Side-chain substitutions in a minibinder against mimivirus protein R758

The target is R758, an uncharacterized protein of Acanthamoeba polyphaga mimivirus, and the sequence considered here may represent a single domain of it.

Target sequence: MKLSFDSIVTKEPIRLAIIMENVIFDTRDEYGELHSESTMRKKYHEDLKPIPGAIEAFKNLNSITDLRNRKIFDVNIISTLSLTNQKSYINKIANVQKWFGDEALKKLIFCQDKSSIRTDILIDNSFKPQNFPDTNKFTLNTPYLQIRYGTDETNFYQIKSWTDNDYLDVIKKICIDLGLLVI

The site consists mostly of loops, together with parts of strands and helices. It presents aromatic and aliphatic side chains, exposed backbone and several acidic groups to a 65-residue binder of three helices.

Starting binder sequence: DYAARYALLALMQNTQYYLKNAKDLEHRKQIARQAREIAVALGRRFPFPGFQEFIGELDRVIAES

Predicted structure:
């Protein structure tokens, strides 16, 4: 069954970036117990587990079409740099390949500063504003809008879990509000 | 157009964060007043369904005791 929005894309493609840490992969660890730093680094970087529903959500977002049967999204996975454990890059690459496949590797971006990525929308579990607009700064310096992933707070655009069936509705709504999709 | 819609939506998102992280009630009200001025200026050009809800929320914050 092919997923489709009941809307039309006004410009192609809509760029959708998804943060790896605690949105795609569960990178929370620590049992609150003392662990050797070496042991924790090896386990953390060698054996990442997908967040429940993330694999299916990634597949759906890459396949969903508009009313004219055009793919809506160009999807990237974003990971922030780990300056203290350089092996983490290799292990993150391996885990993306293992769980999401070779095509997902072509969409993986590592960065230090999330504001440097070119995207329309960023799905992130850590909501921090890119800037606070004022009347003298409404030239666009902020590259994208955010959808918050998680349950801790109410936000205008929020995906509580990939296993809820409403994440597509949230993404559709922000795209319509931006004028990137029209009914 | 896209730039104006983006600015208004970014304002809405950022204001929610700043109100939550305000230092005290006076700072919270100041944020709300500033956000309201910007939102009214933008909203005259680009009305959309959530605009009045956002203004209402800012007015509630300004009125807090």
């Amino acid at each position: 069954m092919k997923l489709s929005f009941d809307s039309i894309v006004t410009k192609e493609p809509i760029r959708l970036a998804i943060i790896m840490e605690n949105v795609i992969f569960d990178t929370r660890d620590e049992y609150g117990e003392l662990h050797s730093e070496s042991t924790m680094r090896k386990k953390y970087h060698e054996d990442l587990k997908p967040i429940p529903g993330a694999i299916e959500a990634f597949k759906n977002l890459n396949s969903i079409t508009d009313l004219r049967n055009r793919k809506i999204f160009d999807v990237n996975i974003i990971s922030t740099l780990s300056l203290t454990n350089q092996k983490s890059y290799i292990n993150k690459i391996a885990n993306v390949q293992k769980w999401f496949g070779d095509e997902a590797l072509k969409k993986l971006i590592f960065c230090q500063d999330k504001s440097s990525i070119r995207t329309d929308i960023l799905i992130d579990n850590s909501f921090k504003p890119q800037n606070f607009p004022d009347t003298n700064k409404f030239t666009l310096n902020t590259p994208y809008l955010q959808i918050r992933y998680g349950t801790d707070e109410t936000n205008f655009y929020q995906i509580k879990s990939w296993t809820d069936n409403d994440y597509l509705d949230v993404i559709k709504k922000i795209c319509i509000d931006l004028g990137l999709l029209v009914i | 157009d896209y730039a104006a819609r983006y600015a208004l939506l970014a304002l809405m998102q950022n204001t929610q964060y700043y109100l939550k992280n305000a230092k005290d009630l006076e700072h919270r009200k100041q944020i709300a007043r500033q956000a309201r001025e910007i939102a009214v200026a933008l909203g005259r050009r680009f009305p959309f369904p959530g605009f009045q809800e956002f203004i209402g929320e800012l007015d509630r914050v300004i009125a807090e005791s």

Initially, helix 1 supplies most of the interface. Binder Y2, R5, Y6 and L9 gather around target L178, binder M12, Q13 and Q16 cover target F127, Q146 and F156, and binder Y17 and Y18 meet target P129. All structures and outcomes below are predictions from a structural model, plausible but untested by experiment. Each variant is made from, and compared with, the running best, which at first is the starting design.

1. The first variant combines Y to W at position 6, T to Y at position 15, Y to I at position 18 and K to N at position 20. Binder Y6 lies against target L145 and L178 and hydrogen bonds to the backbone of T142 and Y144. Binder T15 has no stable partner, Y18 rests on target P129 and F132, and K20 forms a salt bridge with target E153. Swapping in these residues is predicted to leave an about equally good binder, and they are not kept. In a shifted pose, W6 spreads to target Q130, L140 and P143, while I18 falls out of contact and N20 trades the salt bridge for a hydrogen bond to the backbone of target T154. Gains and losses may cancel.

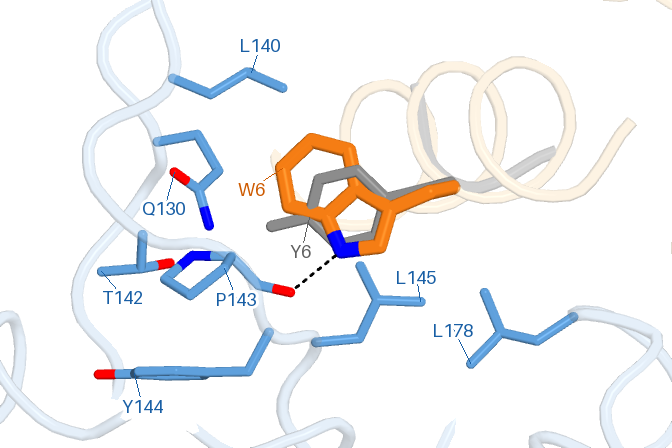
Y to W at position 6, with the old side chain in gray, the new one in orange and target residues, including P143, Y144, L145 and L178, in blue. Dashes in these pictures mark polar contacts in a single prediction; the text goes by what most predictions agree on, which may be fewer bonds.

2. This variant carries A to W at position 10, Q to F at position 13, Y to M at position 17 and I to Y at position 38. Binder A10 grazes target L145, while Q13 lies against target F127 and hydrogen bonds to the backbone of Q146. Binder Y17 covers target F127 and P129, and I38 meets target F138. Next to the running best, the variant is predicted to bind worse, and it is set aside. The model cannot place it reliably, so there are no new contacts to interpret. Crowding by the larger rings and loss of the glutamine hydrogen bond are both possible causes.

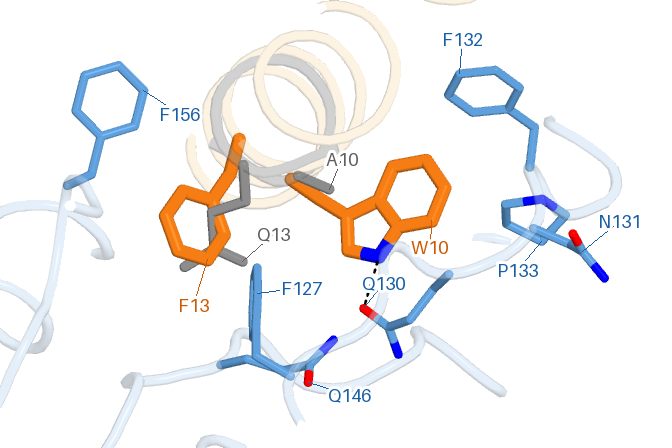
A to W at position 10 and Q to F at position 13, with target residues including F127, Q146 and F156.

3. The substitutions are Q to R at position 16, Y to W at position 17, K to P at position 23 and P to D at position 47. Binder Q16 hydrogen bonds to the backbone of target T154 and touches N155 and F156, Y17 covers target F127 and P129, and the loop residues K23 and P47 make no lasting contact. The binder bearing these changes is expected to stick about as well as the running best, which stands. R16 retains only target F156, whereas W17 adds target K128 and a hydrogen bond to the F127 backbone. P23 stays clear and D47 only brushes target D177. Binder Y6 loses its hydrogen bonds, so the interface seems rearranged without net gain.

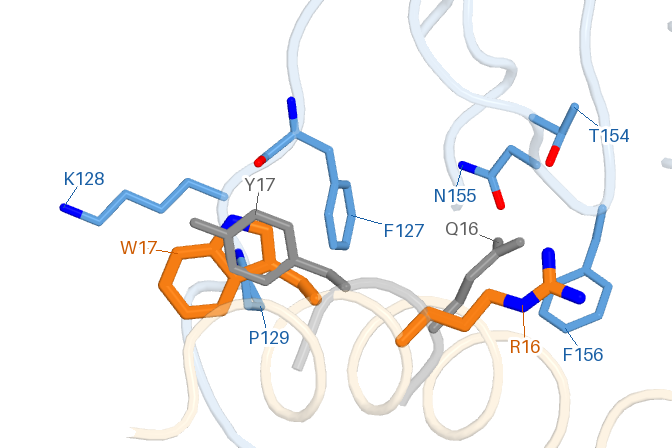
Y to W at position 17 and Q to R at position 16, with target F127, K128, P129 and T154 to F156.

4. A to R at position 3 replaces a helix 1 residue that has no regular contact with the target. Swapping in arginine is predicted to leave binding much the same, and the starting design is retained. R3 forms a salt bridge with target D120 and a hydrogen bond with T142, but also approaches the positive charge of target R15. The pose shifts, and binder Y6 changes its hydrogen bonding. Repulsion and rearrangement may offset the new ion pair.

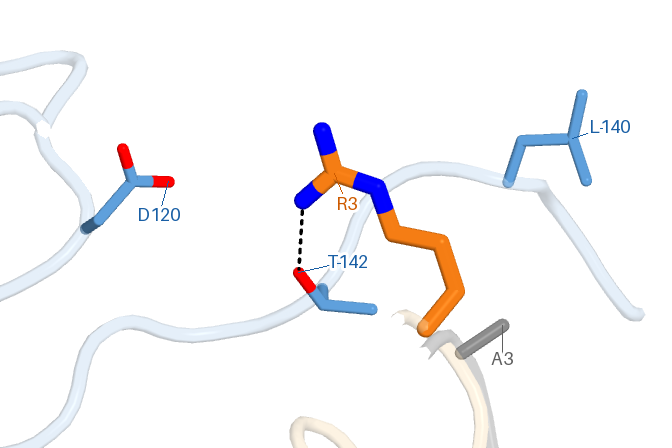
A to R at position 3, with target D120, L140 and T142.

5. Y to L at position 6 replaces the tyrosine that hydrogen bonds to the backbone of target T142 and Y144 and lies against L145 and L178. Next to the running best, the leucine variant is predicted to bind better, and it becomes the new running best. L6 touches the same residues without hydrogen bonding, and elsewhere binder Q16 and K20 lose their polar links to target T154 and E153. This largely nonpolar patch probably accommodates a compact aliphatic side chain more readily than a large ring. That reading also fits the first variant, which contains tryptophan here and shows no predicted gain.

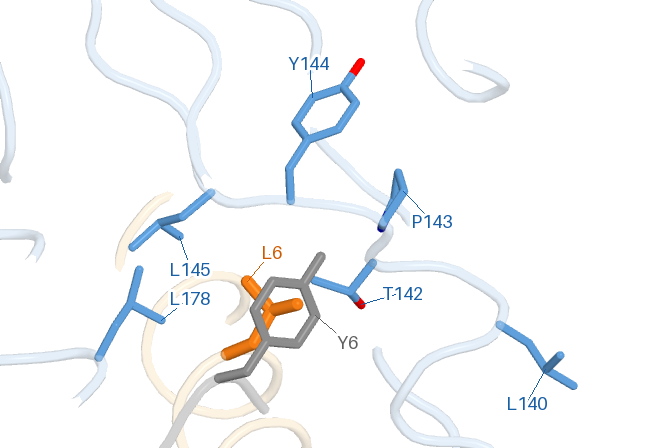
Y to L at position 6, with target residues including T142, Y144, L145 and L178.

6. Y to Q at position 17 exchanges the ring lying on target F127 and P129 for a flexible amide. The binder bearing glutamine is modelled as sticking about as well as the running best, so tyrosine stays. Q17 reaches the same target residues, which suggests that covering them does not require an aromatic ring.

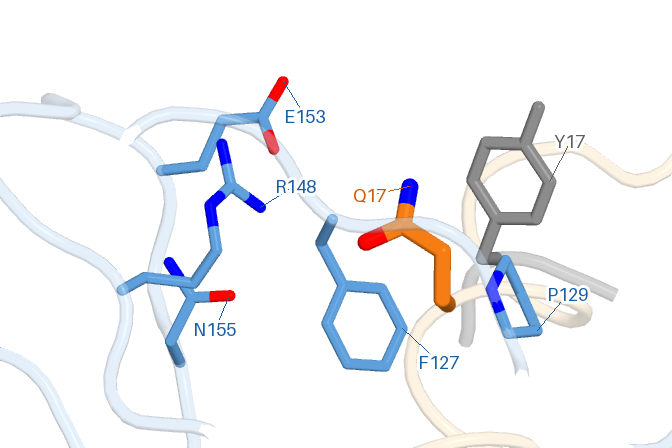
Y to Q at position 17, with target F127, P129, R148, E153 and N155.

7. R to H at position 5 alters a residue that hydrogen bonds to the backbone of target D177 and leans on L178. Swapping in histidine is predicted to give a weaker binder, and arginine is retained. H5 still touches target L178 and moves its hydrogen bond to that residue's backbone. Among other adjustments, binder L6 loses target T142 and binder M12 loses target F156. The reach and positive charge of arginine probably suit the end of this target helix better than a short, mostly neutral ring does.

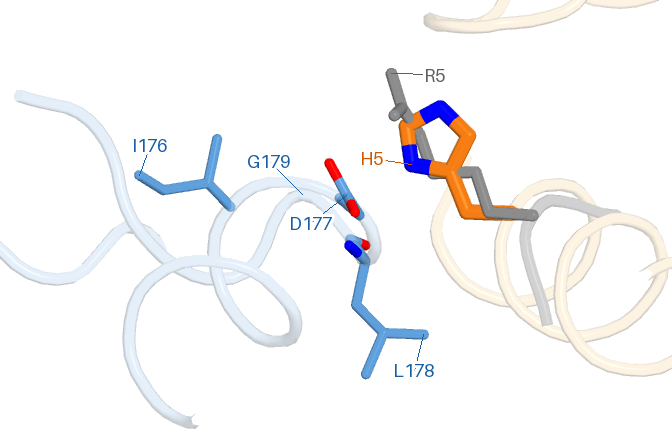
R to H at position 5, with target I176, D177, L178 and G179.

8. I to A at position 38 shortens a helix 2 side chain that, in the running best, only skims target P133. Next to that design, the alanine variant is predicted to bind about equally well, and it is not adopted. A38 meets target F138, while binder N14 and Y18 add contacts with target F132. The neighbouring target loop appears able to settle around a smaller residue.

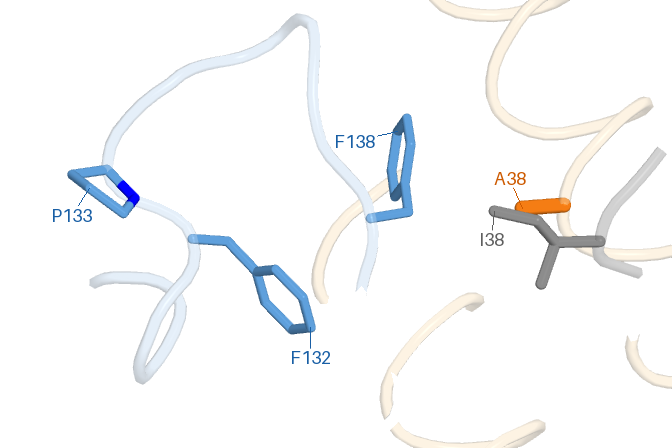
I to A at position 38, with target F132, P133 and F138.

9. Y to Q at position 18 replaces the ring resting on target P129 and F132. The binder bearing this substitution is expected to hold the target about as well as the running best, which is unchanged. Q18 has no persistent partner, but the pose shifts, bringing binder A10 onto target F138 and binder N14 onto target F132. These contacts may compensate for the missing ring.

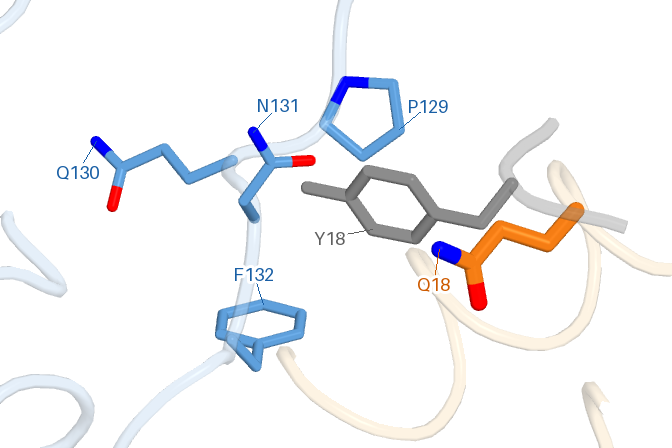
Y to Q at position 18, with target P129, Q130, N131 and F132.

10. Y to L at position 18 puts an aliphatic side chain in place of the same tyrosine on target P129 and F132. Swapping in leucine is predicted to leave a comparable binder, and tyrosine again stays. L18 turns to target F138 while binder N14 takes up target F132, although binder L6 and L9 lose some contact. Position 18 seems tolerant, perhaps because its neighbours can cover the loop.

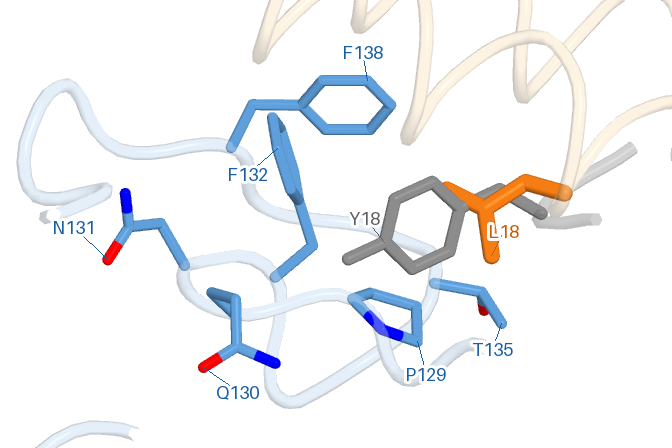
Y to L at position 18, with target residues including P129, F132 and F138.

11. N to S at position 14 shortens a residue that, in the running best, touches target P129 and Q130 and hydrogen bonds to the Q130 backbone. Next to that design, the serine variant is predicted to bind better, and it is carried forward. S14 preserves the hydrogen bond and the P129 contact but no longer presses against Q130. No added contact explains the gain. One possibility is that serine makes the same bond with less crowding and less loss of side-chain freedom.

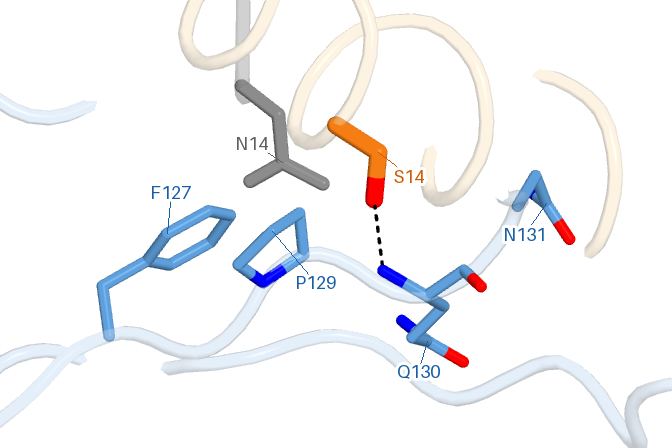
N to S at position 14, with target F127, P129, Q130 and N131.

12. This variant combines Y to R at position 2, Y to A at position 18, Q to R at position 34 and I to A at position 55. Binder Y2 hydrogen bonds to target D120 and lies on L178 and L180. Binder Y18 covers target P129 and F132, Q34 bonds to the backbone of target P133, and I55 has no steady partner on the target. The binder bearing all four is predicted to stick about as well as the running best, and none is kept. R2 gains a salt bridge with target D120, but loses target L178 and nears the like charge of target K11. A18 loses contact, while R34 bonds to the backbone of target F132. These exchanges plausibly balance out.

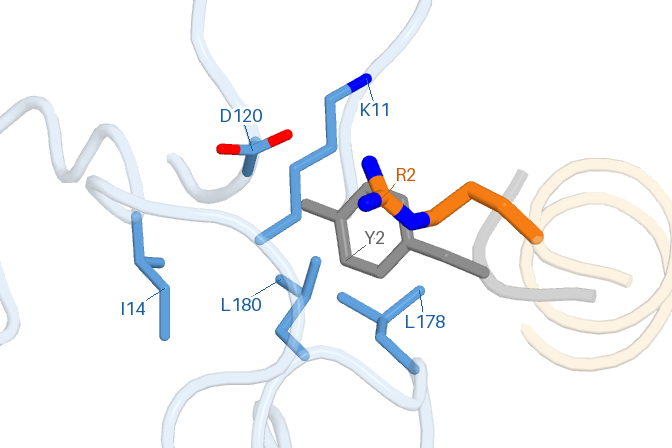
Y to R at position 2, with target K11, I14, D120, L178 and L180.

13. The substitutions are A to R at position 3, Y to F at position 17, H to N at position 27 and Q to E at position 34. Binder A3 and H27 make no lasting contact, Y17 covers target F127 and P129, and Q34 bonds to the backbone of target P133. Swapping in this set is predicted to give a slightly stronger binder, which becomes the running best. R3 again pairs with target D120 close to target R15, and F17 keeps the tyrosine's contacts. N27 remains off the interface, and E34 gives up the hydrogen bond to lie against target F132. The small gain cannot be assigned to one substitution, particularly as R3 alone makes little difference in the starting design.

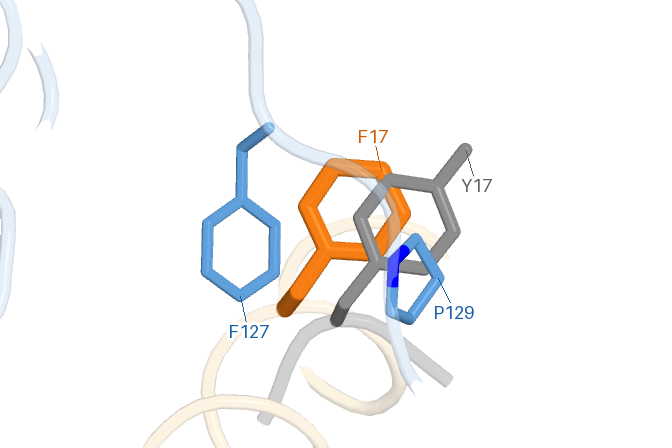
Y to F at position 17, with target F127 and P129.

14. E to Q at position 34 restores the original residue in place of the glutamate lying on target F132. Next to the running best, this variant is predicted to bind about equally well, so glutamate remains. Q34 hydrogen bonds to the backbone of target P133 and D134, while binder L11, I31 and I38 lose contacts with the same loop. Polar and nonpolar contacts seem to trade evenly, and E34 is unlikely to account for the preceding gain on its own.

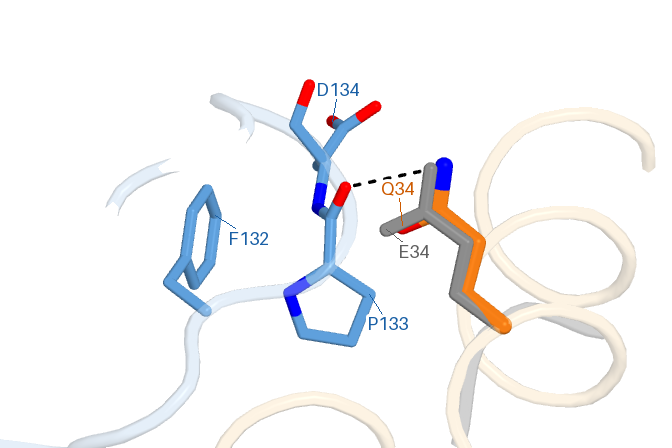
E to Q at position 34, with target F132, P133 and D134.

15. This variant carries R to Y at position 5, A to W at position 10, Y to V at position 18 and I to W at position 38. Binder R5 lies on target L178 and G179, and A10 lightly brushes target Q130 and P143 to L145. Binder Y18 meets target P129 and F132, and I38 meets target F132 and P133. The binder bearing these substitutions is predicted to stick far worse than the running best, and it is discarded. It adopts a different pose, with W10 near target F127 and Q146, V18 on target L145 and L178, W38 on target F156, and Y5 scarcely reaching target F132. Tryptophan may not fit at position 10 in the original pose, as the second variant also suggests, but neither variant isolates it.

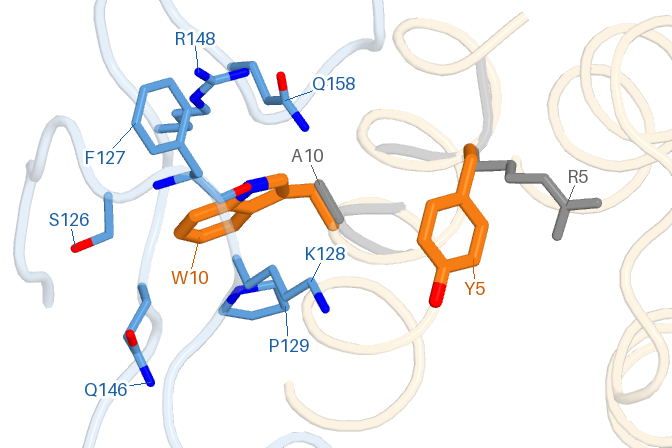
A to W at position 10 and R to Y at position 5, with the old binder laid onto the new pose and target residues including F127, P129, Q146 and R148.

The best design overall is variant 13, which differs from the start in carrying R3, L6, S14, F17, N27 and E34. It is predicted to bind far better than the starting design, although confidence in its modelled interface is only moderate.

Final binder sequence: DYRARLALLALMQSTQFYLKNAKDLENRKQIAREAREIAVALGRRFPFPGFQEFIGELDRVIAES

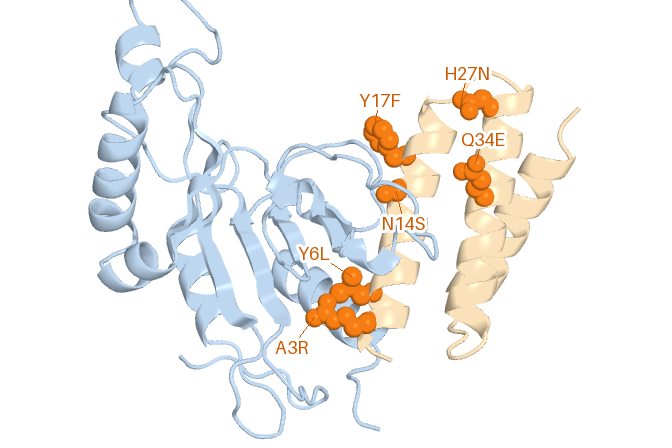
The whole final complex, with the target in pale blue, the binder in pale orange and the side chains that differ from the start as orange spheres.

The predictions favor an interface carried by helix 1. Binder Y2, R5, L6 and L9 cover the region around target L145 and L178, M12 and Q13 meet target F156, and S14, F17 and Y18 follow the target loop from F127 to F132, supported by binder L11 and helix 2. The clearest preferences are for a compact aliphatic residue at position 6, a small hydrogen-bonding residue at position 14, and arginine over histidine at position 5. Keeping position 10 small and preserving the bond from Q13 to the backbone of target Q146 also appear favorable, although that evidence comes only from combined substitutions. Positions 17, 18, 34 and 38 accept more than one kind of side chain. The predictions argue against introducing several bulky aromatics together at positions such as 10, 13 and 38, and against relying on a salt bridge to target D120, where a binder arginine also encounters target K11 or R15.